# Mutating an antibody Fv against a ribosome-associated heat shock protein

The target was an alphaproteobacterial ribosome-associated heat shock protein implicated in recycling the 50S subunit.

Target sequence: MTNGRPDGTGEAPRETIRLDKWLFQARFLKSRGLAADLIGEGKVRVNGQPTDKPARAVGPGDVLTFALHGRVRVVRILDVGERRGPAPEAQALYEDLAPQAPQPSSDSAPPPLE

Starting Fv, with heavy (H:) and light (L:) chains each numbered sequentially: VH: QVQLQESGPGLVKPSETLSLTCTVSGFSVSDYDWHWVRQAPGKGLEWLGVIDTEGDPYYNTPFTSRLTISVDTSKNQFSLKLSSVTAADTAVYYCARANSSGLDHWGQGTLVTVSS VL: EIVLTQSPDFQSVTPKEKVTITCRASQSIRRYLHWYQQKPDQSPKLLIKHASRLASGIPSRFSGSGSGTDFTLTINSLEAEDAATYYCQQVFHAPFTFGQGTKLEIK

The predicted pose of the binder on its target:
Amino acid sequence: MTNGRPDGTGEAPRETIRLDKWLFQARFLKSRGLAADLIGEGKVRVNGQPTDKPARAVGPGDVLTFALHGRVRVVRILDVGERRGPAPEAQALYEDLAPQAPQPSSDSAPPPLE
Amino acid sequence: QVQLQESGPGLVKPSETLSLTCTVSGFSVSDYDWHWVRQAPGKGLEWLGVIDTEGDPYYNTPFTSRLTISVDTSKNQFSLKLSSVTAADTAVYYCARANSSGLDHWGQGTLVTVSS
Amino acid sequence: EIVLTQSPDFQSVTPKEKVTITCRASQSIRRYLHWYQQKPDQSPKLLIKHASRLASGIPSRFSGSGSGTDFTLTINSLEAEDAATYYCQQVFHAPFTFGQGTKLEIK
């Protein structure tokens, strides 16, 4: 990073990773292409702000919000990861901030007009 | 108010199969990873395995040939079967819920004794 | 398999003292380490997540630090109720092994 912040705490810059790669490594999407599609559709927020850029840099402390398969996920990134590993290893890359699944019982449809 | 409770026989004969069920209340079993951990009397904690939200199990190496972990979503339960048991399998068995792989809720534990 | 070695195995401690327990991993596990407390005849209880994050409901006298291979659990101003066995667990690579435990007793 060429434009380092002066930091009064002396903290080193955090590692970052592309948003699409992270979603793949954390096993939210089965491929980077699917992750890039979700992002490009504007369906992912980083720290509350929507993004359409699969290359958006993310890292520890960032909060991601997105919907998958009718369920809203809110997760805090804990680590950028090294690989797409088995699901239990992938789940250590984040903290689930909204663990309760939506219960899509049937009646979510908008009411009909007349 | 997630609660986990282990159930199953407290006495199992050598060479038979130890079978335990963990009943989950307060949340859906399909939403989290579920672990089994055991503790032989006077000893430390031993990780046995996990089943993930997709139903895929992962086992500790010494147990890969004897251990089965499974989920029954209709009963909101997950289970452990350990075949060909010996006295070395005598332990308190715990089921636990993971969030970020941290085991943040545990059952009370059930002692299983392997004895003729 | 990643081996976790805790130190000490046992410590007799006086209330209000600062207590330090260490956990050393046989290879780097970055920050993928949790700490648990187990009181006699009870289930383990999660204390610290991801090396340094305090679990819900845990008193602020508990803290964790470290990364890589060397990790520390600290109890600042020990209370009598903290007498228990403490375990570290790595969650970097399966199998998710525990340390052998550190037993704290009140003097």

All structures and outcomes described here were predicted by computation, and none was measured in an experiment.

## Candidate 1: H:S100Q+L:Y32V+L:H93R

H:S100Q+L:Y32V+L:H93R left predicted binding about the same. In CDR-H3, H:Q100 traded a hydrogen bond to the backbone of target Y94 for one to that of D96. In CDR-L1, valine lost the tyrosine's hydrogen bond to target D79 and most of its packing, while L:R93 in CDR-L3 gained a salt bridge to target E82. Gains may have offset losses, including several elsewhere. The starting design remained the baseline.

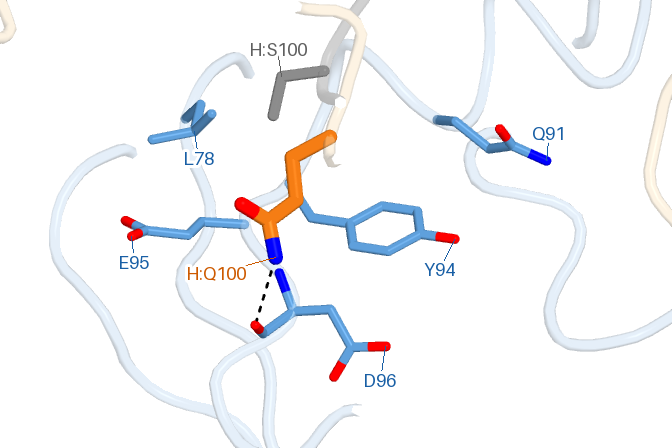
H:S100Q is shown near target Y94, E95 and D96, with the old side chain gray, the new one orange and target residues blue. Each close-up shows one of several predicted models, with close polar atoms joined by dashes; the description keeps to bonds found in a majority of the models.

## Candidate 2: H:T53Y+L:F92Y+L:H93R

Computed binding went up with H:T53Y+L:F92Y+L:H93R. In CDR-H2, where threonine had made no steady contact, H:Y53 hydrogen-bonded to the backbone of target R27 and packed against Q91. The old CDR-L3 residues had only grazed the target. Now L:Y92 hydrogen-bonded to target E82, and L:R93 formed salt bridges with target E82 and E89, despite the positive R83 nearby. This comparison could not divide the credit, and all three mutations entered the baseline.

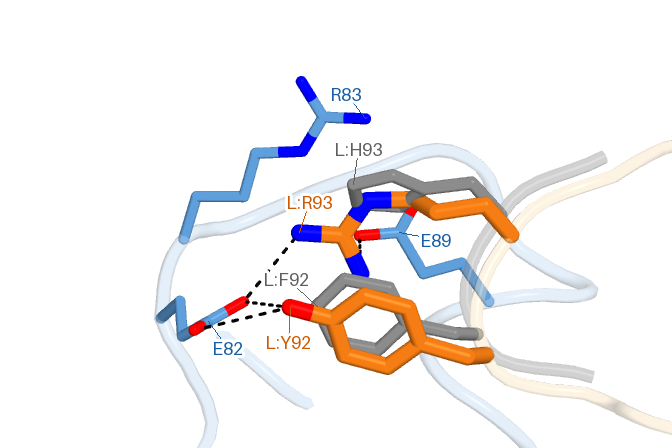
L:H93R and L:F92Y are shown with target E82, R83 and E89.

## Candidate 3: L:Y92F

The reversion L:Y92F made predicted binding weaker. Phenylalanine kept the ring but lacked the hydroxyl that had bonded to target E82. The variant could not be placed reliably, but so small a chemical change suggested that this hydrogen bond mattered. The baseline kept tyrosine.

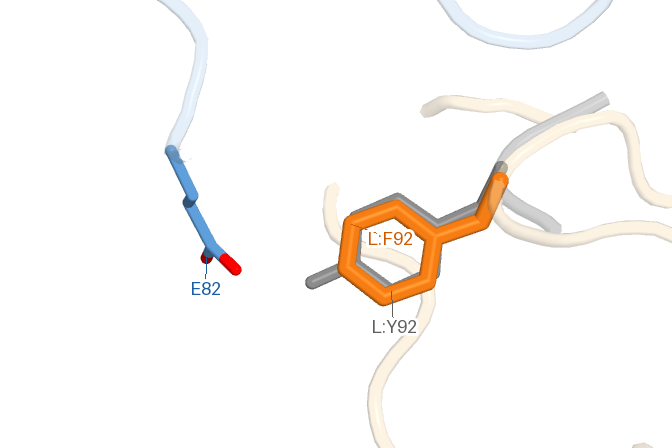
L:Y92F is shown beside target E82.

## Candidate 4: L:R93N

L:R93N was strongly disfavored by the calculation and was dropped. Arginine had paired with target E82 and E89, whereas asparagine is shorter and neutral. No dependable pose emerged, but a likely explanation was that these carboxylates called for a long, positive partner.

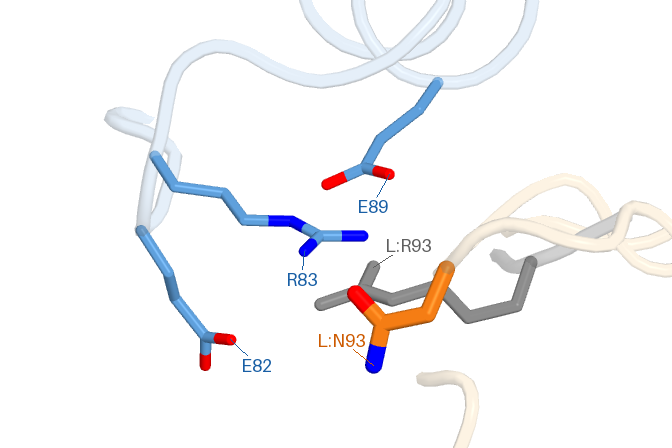
L:R93N is shown among target E82, R83 and E89.

## Candidate 5: H:D33E+H:Y53T+H:N99H

With H:D33E+H:Y53T+H:N99H, computed binding fell sharply. Each replaced residue had made a hydrogen bond: H:D33 in CDR-H1 to target Q91, H:Y53 to the backbone of target R27, and H:N99 in CDR-H3 to the backbone of target D96. Such bonds are sensitive to side-chain length and shape, but the new arrangement was uncertain and no single mutation could be blamed. The baseline stood.

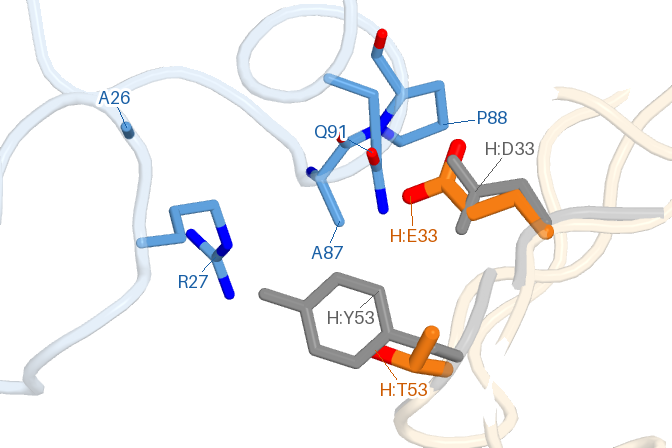
H:D33E and H:Y53T are overlaid on the baseline pose near target R27, A87 and Q91.

## Candidate 6: H:E54D+H:A98L+H:S100D

Predicted binding was much weaker for H:E54D+H:A98L+H:S100D, which was set aside. Shortening H:E54 in CDR-H2 may have strained its salt bridge to target R27. H:S100 had bonded to the backbone of target Y94 and E95, so aspartate there would bring negative charge to an acidic stretch. Leucine added bulk at H:98, which had no stable target contact. Without a trustworthy pose, these possibilities stayed unresolved.

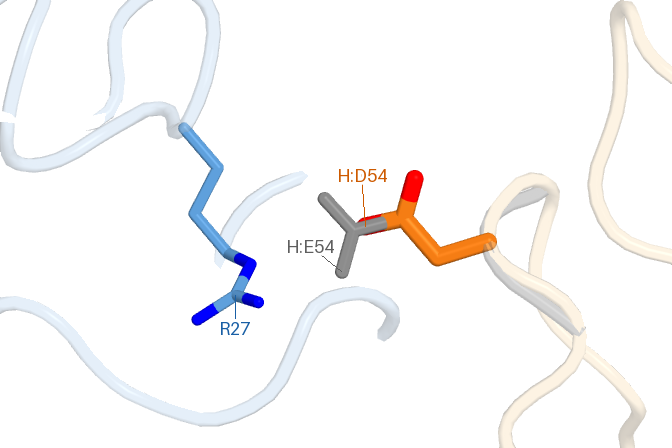
H:E54D is overlaid on the baseline pose beside target R27.

## Candidate 7: L:R30S

L:R30S sent computed binding far down. From CDR-L1, arginine had formed salt bridges with target E15 and D79, which a small, neutral serine could not replace. Although the variant's contacts were uncertain, the result pointed to another place where positive charge suited the target. L:R30 stayed.

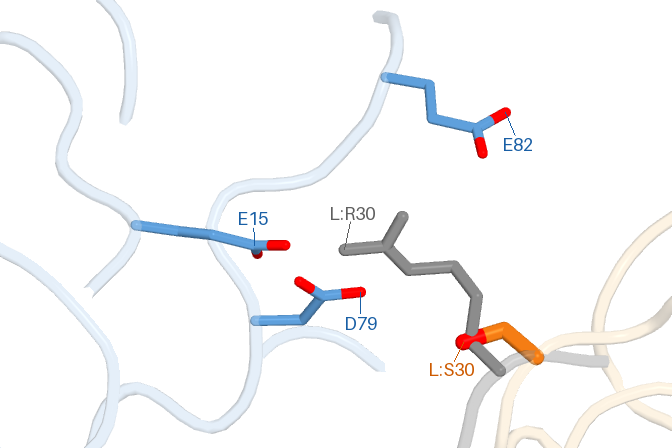
L:R30S is shown with target E15, D79 and E82.

## Candidate 8: H:F27H+L:R53Q+L:R93W

The calculation strongly disfavored H:F27H+L:R53Q+L:R93W. H:F27 had rested against target P99 and Q100, L:R53 in CDR-L2 had paired with target E95, and L:R93 with target E82 and E89. Removing two positive charges from an acidic interface was a plausible cause, though no mutation was isolated and the complex could not be modelled with confidence. None was retained.

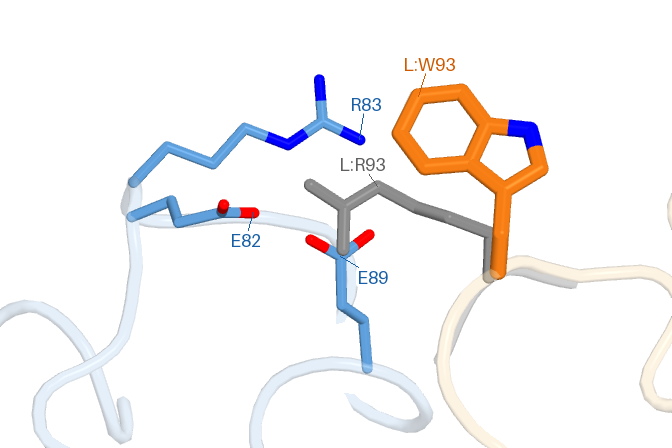
L:R93W is overlaid on the baseline pose near target E82, R83 and E89.

## Candidate 9: H:S100H

H:S100H made predicted binding stronger. Serine had reached only target Y94 and E95. Histidine hydrogen-bonded to the backbone of target Q91, Y94 and D96 and to the Q91 side chain, and packed against these residues and E95. Its ring can both donate and accept hydrogen bonds, which probably suited the accessible backbone along this strand.

The pose also shifted, costing the contact of H:F27 with target P99, the salt bridge from H:D31 to target R71, and the hydrogen bond from H:D33 to target Q91. Even so, H:H100 joined the baseline.

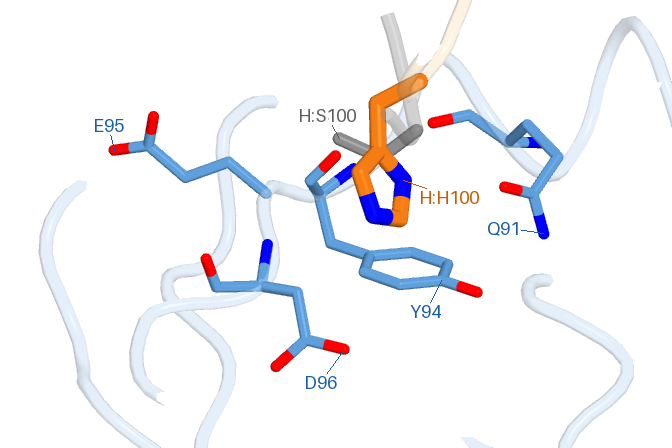
H:S100H is shown with target Q91, Y94, E95 and D96.

## Candidate 10: H:D33E+H:Y53T+H:H100D

Computed binding dropped steeply with H:D33E+H:Y53T+H:H100D. By now H:D33 only brushed the target, while H:Y53 lay against target A87 and Q91 and H:H100 held its hydrogen-bond network. Losing both rings and placing an acid near target E95 and D96 could each have hurt, but there was no reliable structure to check. The baseline was unchanged.

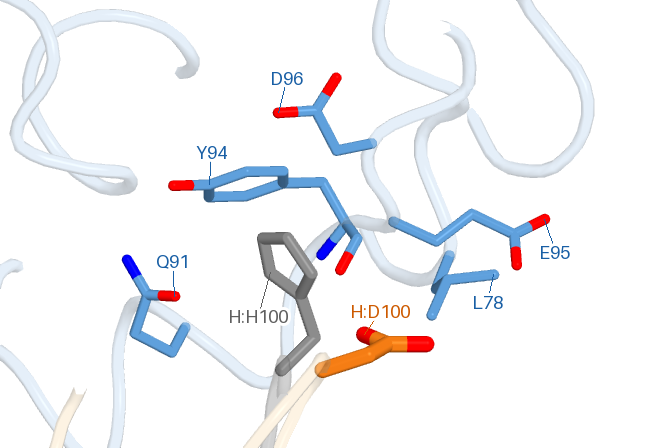
H:H100D is overlaid on the baseline pose near target Q91, Y94, E95 and D96.

## Candidate 11: H:Y53L+H:Y58W+L:R53K

H:Y53L+H:Y58W+L:R53K gave much weaker predicted binding and was discarded. H:Y53 had covered target A87 and Q91, H:Y58 in CDR-H2 had lain against target P86 and P88, and L:R53 had paired with target E95. Keeping an aromatic ring at H:58 and a charge at L:53 was not enough in this combination. The pose was too uncertain to show why.

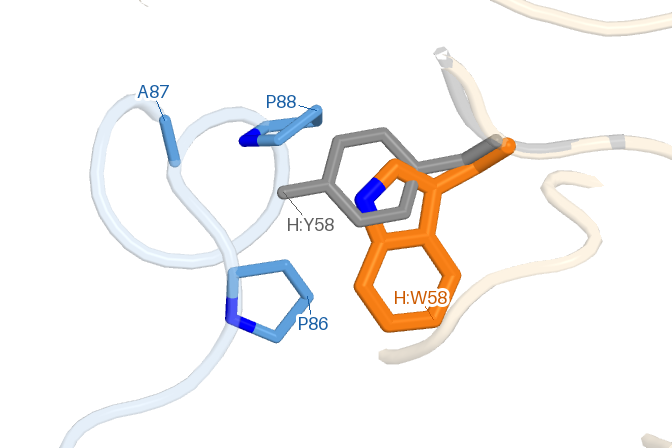
H:Y58W is overlaid on the baseline pose beside target P86, A87 and P88.

## Candidate 12: L:Y92S

L:Y92S was heavily disfavored by the calculation. Serine lost both the hydrogen bond and the packing with target E82, and merely skimmed E89. Its neighbor L:R93 also lost the salt bridge to target E89. Together with L:Y92F, this suggested that the site needed a hydroxyl held out on a large ring, so tyrosine was kept.

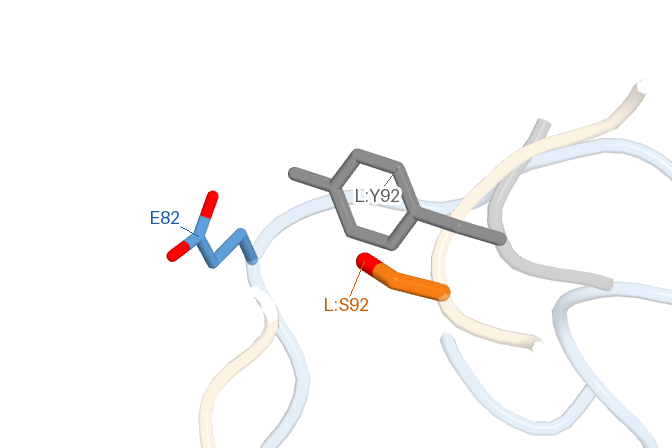
L:Y92S is shown beside target E82.

## Candidate 13: L:R93Y

L:R93Y lowered computed binding greatly. Tyrosine offered bulk and a hydrogen-bond donor, but could not reproduce the salt bridges to target E82 and E89, and the variant had no well-defined placement. As both small and large neutral replacements had fared poorly, charge seemed the important property. Arginine remained.

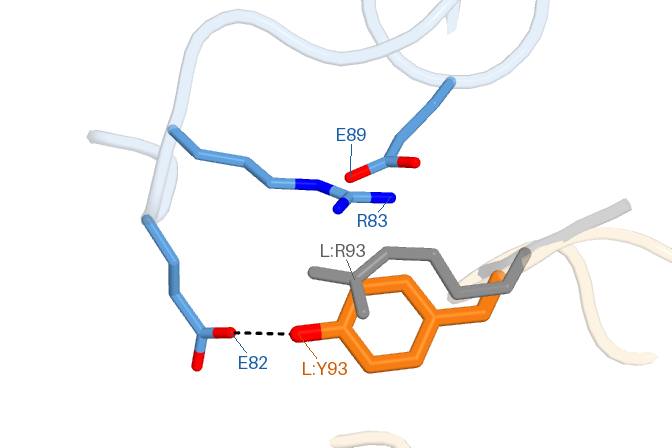
L:R93Y is shown among target E82, R83 and E89.

## Candidate 14: L:F96Y

Predicted binding became far weaker with L:F96Y. This CDR-L3 phenylalanine had sat against target P88 and E89. An added hydroxyl may have crowded that contact or been buried without a partner, though the modelled geometry was too doubtful to tell. The baseline kept L:F96.

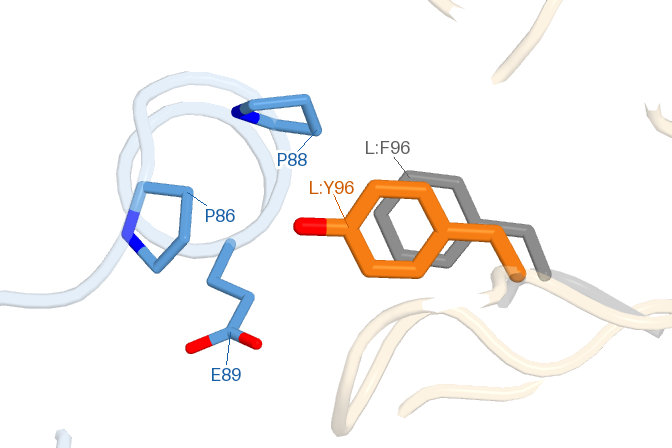
L:F96Y is shown with target P86, P88 and E89.

## Candidate 15: L:A94L

L:A94L was strongly favored by the calculation. Alanine in CDR-L3 had contributed only a hydrogen bond from its backbone to target E89. Leucine preserved that bond and added packing against target P86, P88 and E89, probably covering nonpolar surface that a methyl group could not reach. Elsewhere, L:H50 gained a hydrogen bond to the backbone of target L78. L:R93 lost its salt bridge to target E89, suggesting that this particular pairing was dispensable. L:L94 entered the baseline.

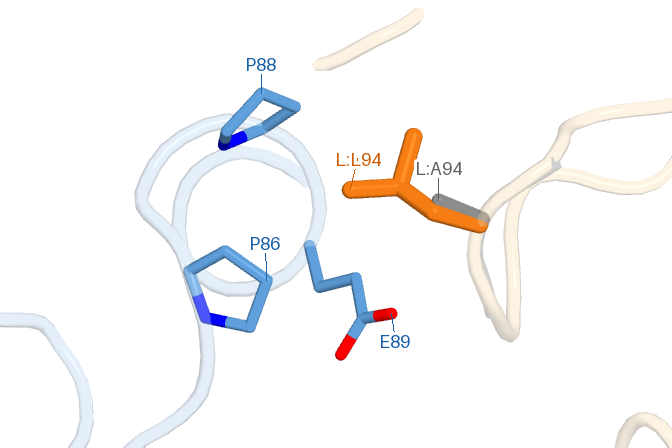
L:A94L is shown with target P86, P88 and E89.

## Candidate 16: H:D31E+L:Y32L+L:L94I

Computed binding was essentially unchanged by H:D31E+L:Y32L+L:L94I. L:I94 reproduced leucine's contacts, and H:31 went from a glancing contact to no steady one. L:L32 still packed against target D79 and A92 but lost the hydrogen bond to D79, while L:R30 gained a salt bridge to target E82. These positions appeared tolerant, although opposing effects could have cancelled. The baseline was retained.

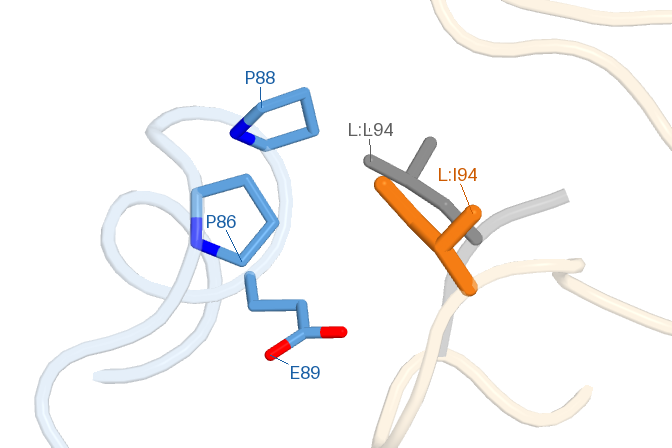
L:L94I is shown beside target P86, P88 and E89.

## Candidate 17: H:Y58P

H:Y58P made predicted binding much weaker and was not kept. Tyrosine had packed against target P86 and P88, whereas proline made no lasting contact. L:L94 also lost its packing with target P88 and E89, which suggested that the two chains gripped this loop together. Proline may additionally have distorted the binder's backbone.

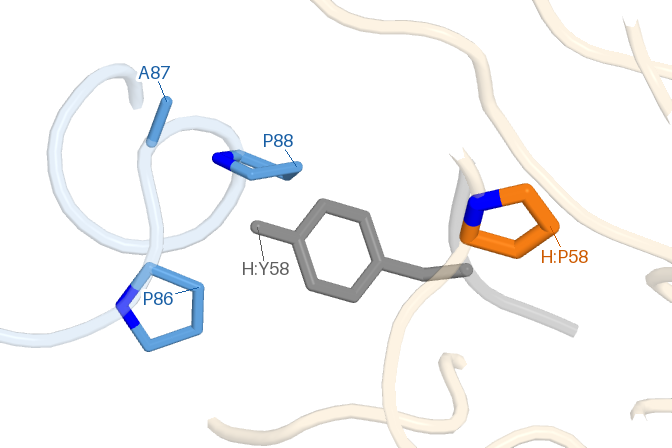
H:Y58P is shown with target P86, A87 and P88.

## The final design

Candidate 15 was the best overall. It carried H:T53Y+H:S100H+L:F92Y+L:H93R+L:A94L, with a confidently modelled interface and much stronger predicted binding than the start.

Final sequence: VH: QVQLQESGPGLVKPSETLSLTCTVSGFSVSDYDWHWVRQAPGKGLEWLGVIDYEGDPYYNTPFTSRLTISVDTSKNQFSLKLSSVTAADTAVYYCARANHSGLDHWGQGTLVTVSS VL: EIVLTQSPDFQSVTPKEKVTITCRASQSIRRYLHWYQQKPDQSPKLLIKHASRLASGIPSRFSGSGSGTDFTLTINSLEAEDAATYYCQQVYRLPFTFGQGTKLEIK

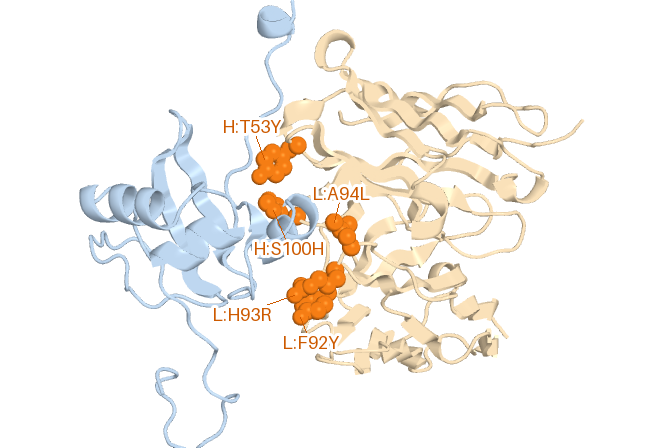
The final complex is shown with the target pale blue, the binder pale orange and side chains that differ from the start as orange spheres.

## What the predictions favored

Around target P86, A87 and P88, the predictions favored close nonpolar packing, supplied by H:V50, H:Y53, H:Y58, L:F96 and a larger aliphatic residue at L:94. Leucine served there, as did isoleucine in combination with other mutations. Along target Q91 and Y94 to D96, they favored histidine at H:100, which combined packing with hydrogen bonds to the backbone.

The target's acidic residues were best met by positive charges and well-placed donors: L:R30 for target E15 and D79, and L:Y92 with L:R93 for target E82. Salt bridges from L:R53 to target E95 and H:E54 to target R27 also persisted, though neither position was mutated alone.

The calculations argued against neutral replacements for L:R30 or L:R93, removing the hydroxyl or ring of L:Y92, adding a hydroxyl to L:F96, and proline at H:58. Aspartate at H:100 also looked worth avoiding, although it appeared only alongside other mutations.